Mutational analysis of a minibinder against an Actinoplanes DUF1540 protein

The target is a DUF1540 domain-containing protein from an unclassified Actinoplanes, and the sequence used may be one domain of it. Its binding site is made of loops that present hydrophobic and acidic side chains along with exposed backbone. All structures and binding outcomes here are computed, and none has been measured.

Target sequence: MTQMMAMPRVQTCTVSGCGYNHDGCTAFAITIGRASSACDTFIDTADKGGMGQAEAQVGACKRAECVHNTELECHAPSIAVGAGLDRADCLTFEAR

Starting binder, 85 residues: QSYDELLDAFLNAGSLLEQKQYGQQIVFLLFIGDRRIRREAHIKIDDLFREKRKDGVNSPEDIKELAEELKAIIEEFAKLYARNQ

Co-folded model of the target and the binder:
Amino acid sequence: MTQMMAMPRVQTCTVSGCGYNHDGCTAFAITIGRASSACDTFIDTADKGGMGQAEAQVGACKRAECVHNTELECHAPSIAVGAGLDRADCLTFEAR
Amino acid sequence: QSYDELLDAFLNAGSLLEQKQYGQQIVFLLFIGDRRIRREAHIKIDDLFREKRKDGVNSPEDIKELAEELKAIIEEFAKLYARNQ
């Protein structure tokens, strides 16, 4: 039986100002950006949205320099998002 | 959820945050069999919402425009998906 591998989870997100953060990331899937590994899905708004549960996955990662990145796909077991150089960065990033 | 249910939810969503989630779910559902196509479609949807809805206005006319752009993205990637089958 062939199974598709699940995208890695956003295990934690400490960016409370994000409209998707309701005790964790409630986006369906996020994109990690090319510059500084910022979360491209981050949105600074008081409006709240997202899924009913904090089960966000990493839909794509544009940060090709990360050891976990193969063809814009993250292969880490999970990621953490929090403040870094930007307000919302992938803290799991590791340069090759 | 089915494609028809997700599209209906997209059309009735009250915010850009909700619309984006339904759009992402649609591409995940339709292209589950090809990770590369699903990933590229996901990025395209994310880019669409970052560029088009920065001001937060969401009139009925805006919703229809977003739905048409979503459908165009789906058609683009559906052609690629069919070739990979």

The binder starts with its second and third helices against the site. On helix 2, Leu17 and Gln21 lie against target Tyr20, while Gln24, Gln25 and Phe28 gather around the target's own Phe28. On helix 3, His42 and Asp46 meet target Thr31, Arg35 and Arg39 pair with target Glu73, and Asp47 pairs with target Lys62. Each candidate is made from the best design so far, the incumbent, and compared with it. All mutations are in the binder.

The first candidate combines Q24W and R39L, and predicted affinity falls. Trp24 rests on target Ala29 and Ile30, whereas the glutamine lay on target Phe28. Leu39 retains contact only with target Ala60, giving up arginine's salt bridge to Glu73 and hydrogen bond to the Glu71 backbone. Removing a positive charge from this acidic patch is a plausible cost, though the tryptophan may contribute.

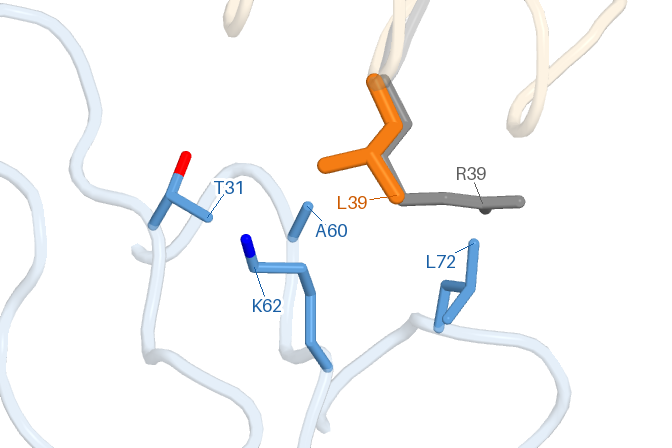
R39L near target Ala60 and Leu72, with the old binder laid onto the new pose, the old side chain in gray, the new in orange and target residues in blue. Here and below, any dashes link polar atoms that lie close in one sampled model; some don't hold up in repeat predictions, and the text doesn't count them.

With Q25D and D46H, predicted affinity falls sharply. Binder Gln25 had covered target Phe28 and Met51, and Asp46 had touched target Thr31, but the mutant cannot be placed reliably. A short, charged aspartate may suit that hydrophobic surface poorly.

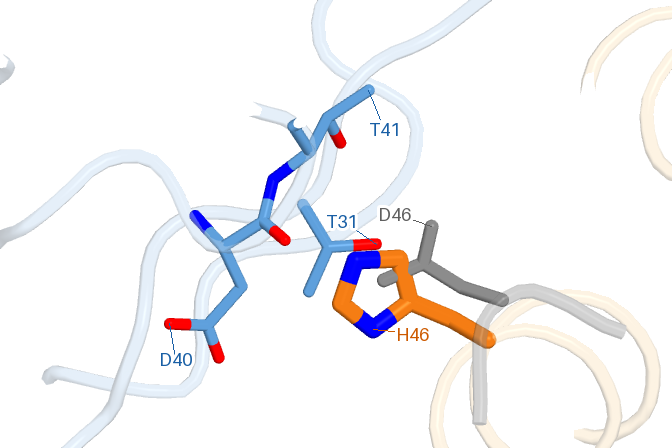
D46H with target Thr31, Asp40 and Thr41.

The pair Q21H and R39F is far inferior by the score. Binder Gln21 had hydrogen-bonded to target Tyr20 and the Phe28 backbone; histidine makes neither bond and lies against Gly50 and Met51 instead. Phe39 still touches target Leu72 and Glu73 but cannot reproduce arginine's polar bonds. Either loss could matter.

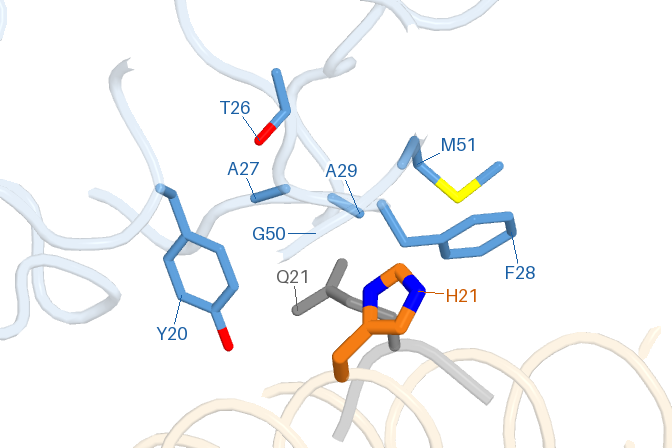
Q21H among target Tyr20, Phe28, Gly50 and Met51.

Q24L with D46H raises predicted affinity, and this candidate becomes the incumbent. Leu24 moves from target Phe28 to Ala29, a nonpolar partner suited to it. His46 adds a hydrogen bond to target Thr31 and reaches Asp40, where an uncharged ring should be more welcome than an acid. The credit cannot be divided, but the result suggests that Asp25 caused the earlier loss of a reliable pose.

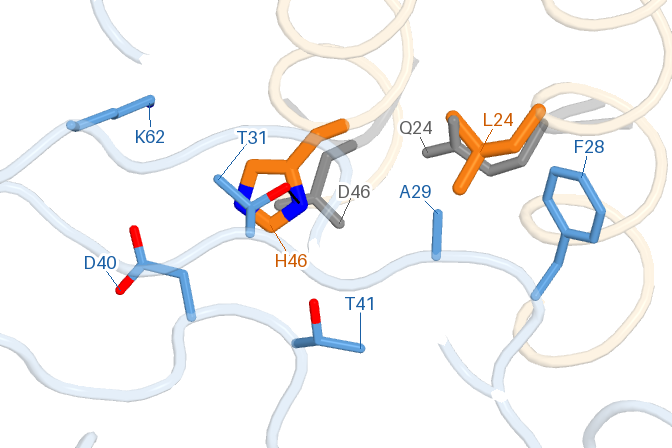
D46H and Q24L with target Phe28, Ala29, Thr31 and Asp40.

Predicted affinity drops when F28Q and H46E are introduced. Binder Gln28 keeps contact with target Phe28 but loses the ring's contacts with Met7 and Ala29. Glu46 gains a hydrogen bond to target Thr41, yet returns a negative charge to the vicinity of Asp40. Reduced packing or repulsion may outweigh the new bond.

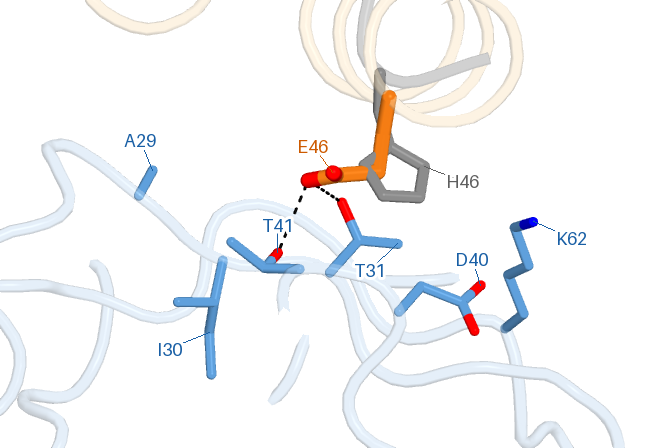
H46E beside target Thr31, Asp40 and Thr41.

Y22H and F28Y leave predicted affinity essentially unchanged, so neither is retained. Binder Tyr22 only grazed target Met51, and histidine has no lasting partner. Tyr28 covers target Met7, Phe28 and Ala29 as phenylalanine did, so the added hydroxyl appears tolerated.

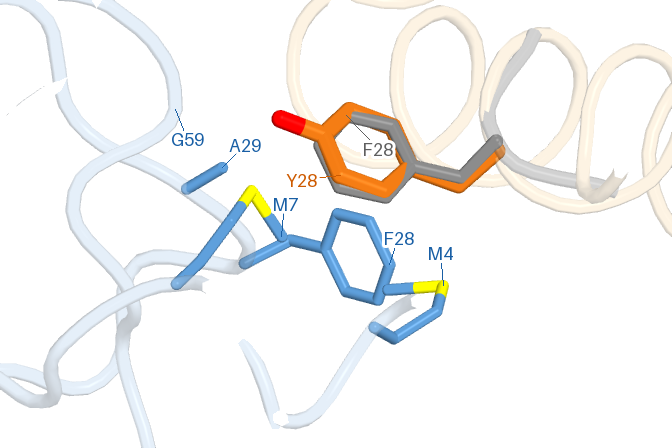
F28Y against target Met7, Phe28 and Ala29.

A candidate carrying Q25R, R39Q and H42F is inferior by the score. Arg25 extends from target Phe28 to Met51. Gln39 bonds to the target backbone at Gly59 and Leu72 but forfeits the Glu73 salt bridge. Phe42 preserves histidine's packing on target Ala29 and Gly59 without its hydrogen bond to Thr31. The polar losses offer a likely explanation.

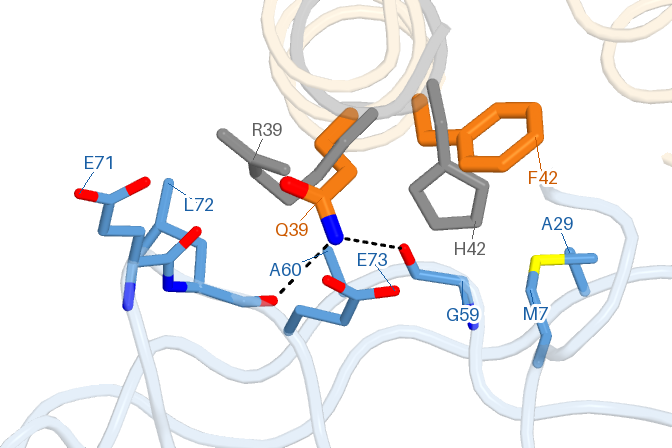
R39Q and H42F with target Ala29, Gly59, Leu72 and Glu73.

Combining Q25L with H42K lowers predicted affinity steeply. No dependable pose emerges, so the new contacts are unknown. Flexible, charged lysine may be a poor substitute for a ring that fitted against target Ala29 and Gly59 and bonded to Thr31, but leucine in place of the glutamine on target Phe28 could also be responsible.

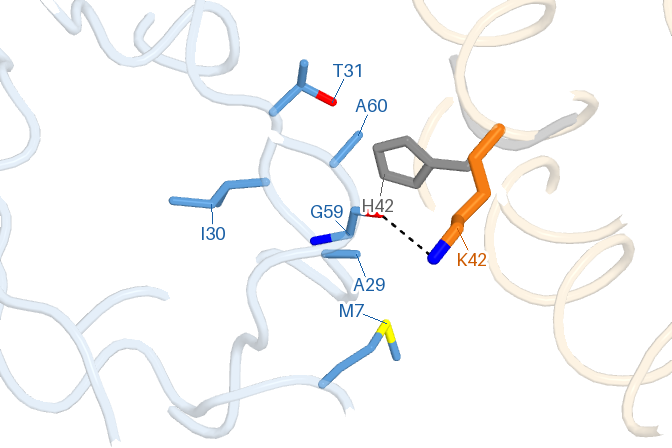
H42K near target Ala29, Thr31 and Gly59.

For L16V with Q25M, predicted affinity rises, and both mutations enter the incumbent. Val16, like the leucine, is marginal to the interface, brushing target Tyr20 and now Ile43. Met25 lies on target Phe28 as glutamine did, and its flexible, nonpolar chain may suit the ring better. Binder Glu18 also gains a hydrogen bond to the target's Gly50 backbone. Neither mutation is tested alone.

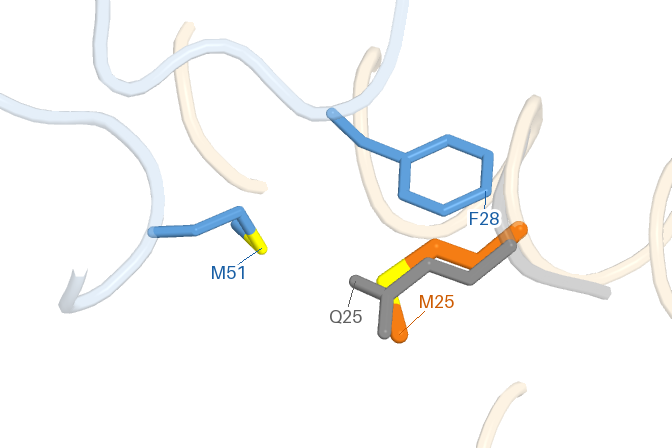
Q25M with target Phe28 and Met51.

K20Q and D34N produce no appreciable change in predicted affinity and are set aside. At binder position 20, both side chains only skim target Tyr20 and Thr41, while position 34 sits in a loop with no persistent target contact. Binder His46 exchanges its hydrogen bond to target Thr31 for one to Thr41.

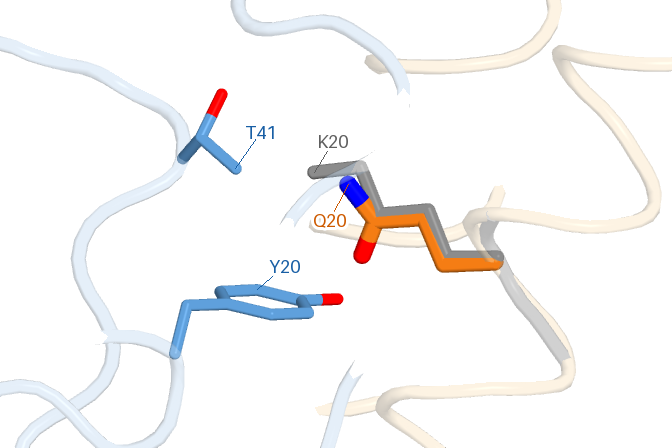
K20Q near target Tyr20 and Thr41.

When K20Q is paired with G33P, predicted affinity declines. Gln20 again just skims the target, and neither residue at binder position 33 holds a contact. Comparison with the preceding candidate points to the proline, which may restrict a loop conformation that glycine permits.

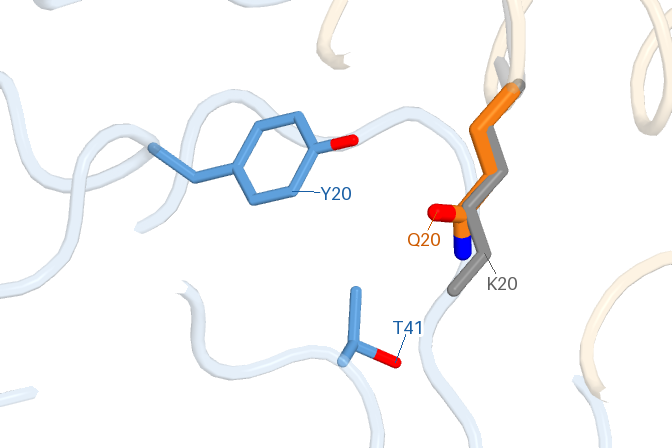
K20Q with target Tyr20 and Thr41.

The L24S and I32V candidate is inferior by the score. Ser24 touches target Phe28 in place of Ala29, and Val32 loses isoleucine's faint contact with target Met4. The binder's Phe28 also parts from target Met7. Smaller side chains probably bury less nonpolar surface here.

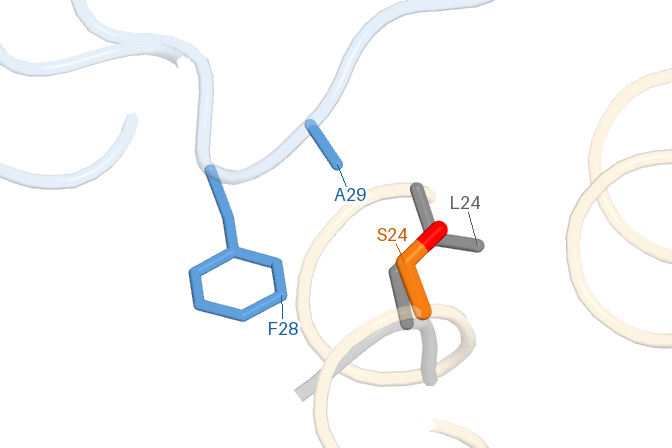
L24S beside target Phe28 and Ala29.

Predicted affinity holds level with F28H and R50N, and the incumbent stays. His28 maintains contact with target Met7 and Phe28, consistent with a flat ring being sufficient. Asn50 trades arginine's salt bridge with target Asp40 for a hydrogen bond to that residue's backbone.

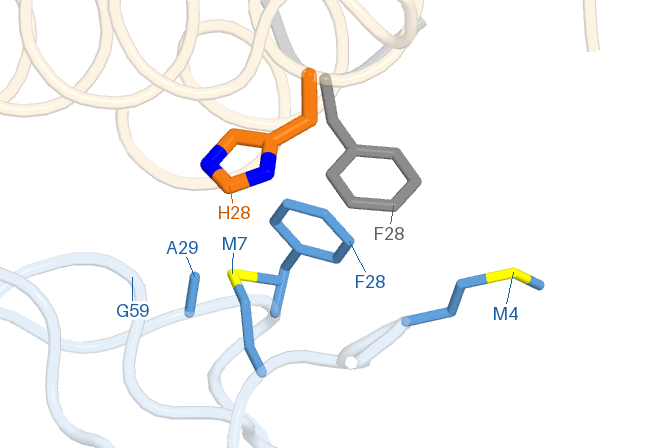
F28H against target Met7 and Phe28.

E18R with R38K is comparable to the incumbent by the score and is not kept. Binder Glu18 had lain along target Gly49, Gly50 and Met51 and bonded to the Gly50 backbone, whereas arginine scarcely reaches the glycines. Lys38 loses a faint contact with target Met7. These contacts appear dispensable in this setting.

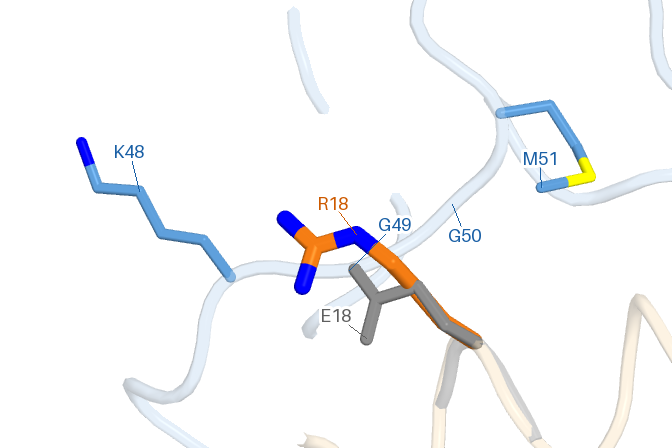
E18R near target Gly49, Gly50 and Met51.

K20G and R50K likewise leave predicted affinity about where it was, and are not adopted. Gly20 gives up lysine's slight contact with target Tyr20 and Thr41, and Lys50 preserves the salt bridge to target Asp40. Binder Gln21 loses its hydrogen bond to target Tyr20 with no evident net penalty.

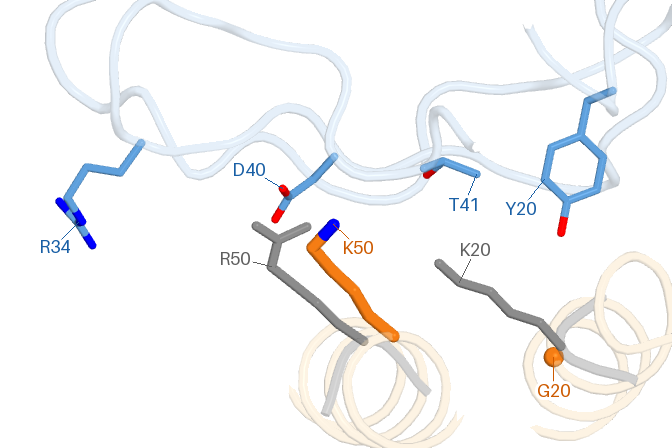
R50K and K20G with target Tyr20, Asp40 and Thr41.

Together, L17M, F28Y and G33P reduce predicted affinity. Met17 reproduces leucine's contacts with target Gly19, Tyr20, Ile43 and Gly49, and Tyr28 stays on target Met7 and Phe28. Pro33 remains off the interface. The mutated residues' contacts do not explain the decline, but both candidates with this proline fare poorly, which again implicates the loop.

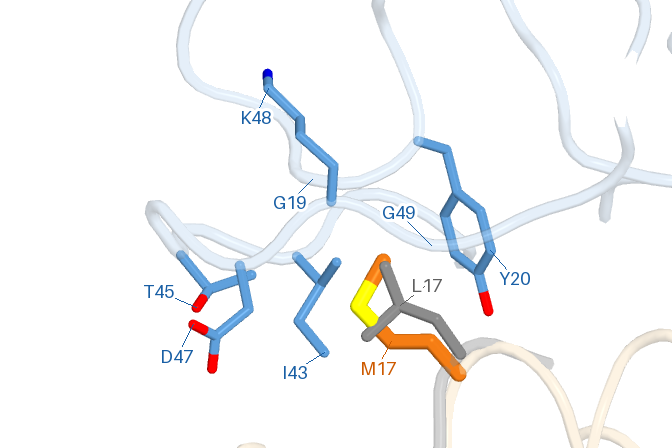
L17M among target Gly19, Tyr20, Ile43 and Gly49.

The combination of K20Q, F49L and Y81H is far inferior by the score. Gln20 now hydrogen-bonds to target Tyr20 and the Thr41 backbone, while binder Gln21 loses its hold on that tyrosine. Binder positions 49 and 81, on helices 3 and 4, have no stable target contact before or after. Replacing their large aromatic side chains may disturb the binder's own packing.

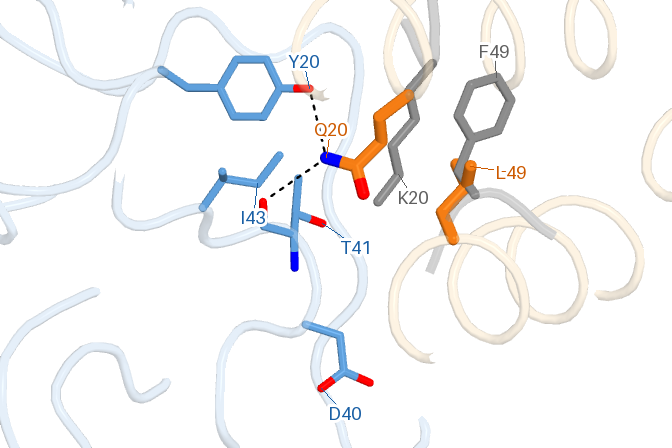
K20Q and F49L with target Tyr20, Asp40, Thr41 and Ile43.

With L17F, E18D and R35I, predicted affinity falls. Phe17 keeps target Tyr20 and Ile43 but loses Gly19 and Gly49, perhaps because a rigid ring fits the space less well. The shorter Asp18 retains the bond to target Gly50 with less packing. Ile35 touches target Glu73 but cannot form arginine's salt bridge. Any of these may contribute.

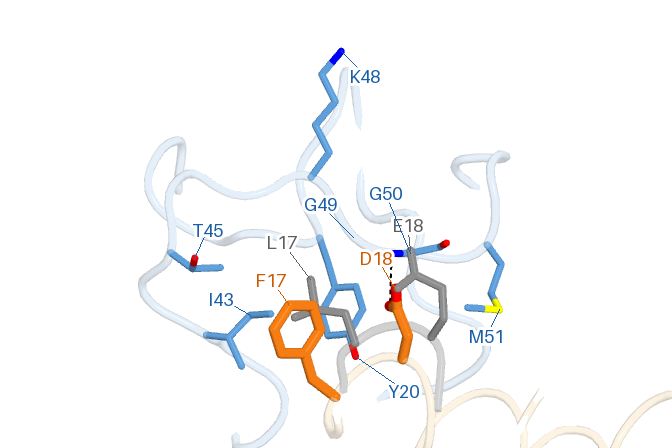
L17F and E18D with target Tyr20, Ile43, Gly50 and Met51.

L17M, K20Q and D34N raise predicted affinity, and all are carried forward. Met17 has the same target partners as leucine, Gln20 hydrogen-bonds to target Tyr20, and Asn34 stays clear of the interface. Binder Arg39 loses its salt bridge to target Glu73, and His46 switches its bond from Thr31 to Thr41. Because K20Q and D34N were neutral on the same incumbent, L17M makes the difference in this background. Its flexibility may let it and Gln20 settle more favorably around the tyrosine.

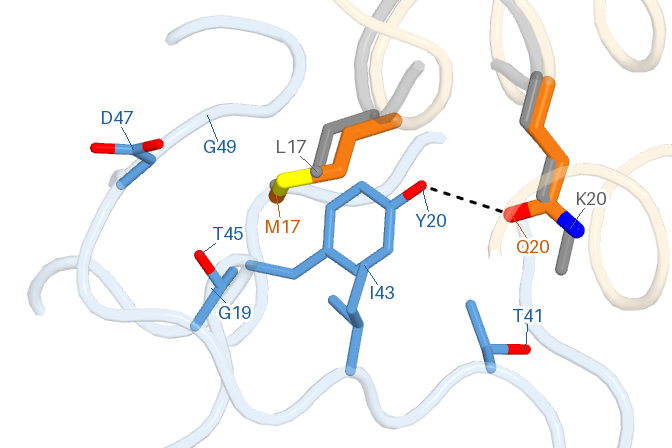
L17M and K20Q with target Gly19, Tyr20, Ile43 and Gly49.

This last candidate is the best overall. It carries L16V, L17M, K20Q, Q24L, Q25M, D34N and D46H, has a confidently modelled interface, and is far superior to the starting binder by the score.

Final binder: QSYDELLDAFLNAGSVMEQQQYGLMIVFLLFIGNRRIRREAHIKIHDLFREKRKDGVNSPEDIKELAEELKAIIEEFAKLYARNQ

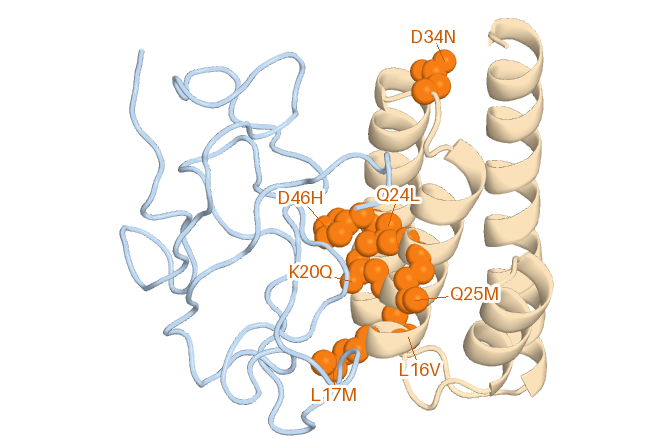
The final complex, with the target in pale blue, the binder in pale orange and side chains that differ from the start as orange spheres.

Although most of the evidence comes from combined mutations, the predictions favor a consistent arrangement. On binder helix 2, they favor methionine at position 17 against target Tyr20 and Ile43, alongside glutamine at 20, and glutamine at 21 to bond with the target's exposed backbone. The surface formed by target Met7, Phe28 and Ala29 is best matched by leucine at binder position 24, methionine at 25 and an aromatic ring at 28.

On helix 3, the predictions favor histidines at 42 and 46 beside target Thr31, and arginines at 35 and 39 facing the acidic Glu71 and Glu73 region. Binder positions 18, 22, 38 and 50 appear more permissive. The changes to avoid are acids at binder positions 25 and 46, loss of hydrogen bonding at 21, 39 or 42, proline at 33, and joint replacement of Phe49 and Tyr81, which may support the binder's fold.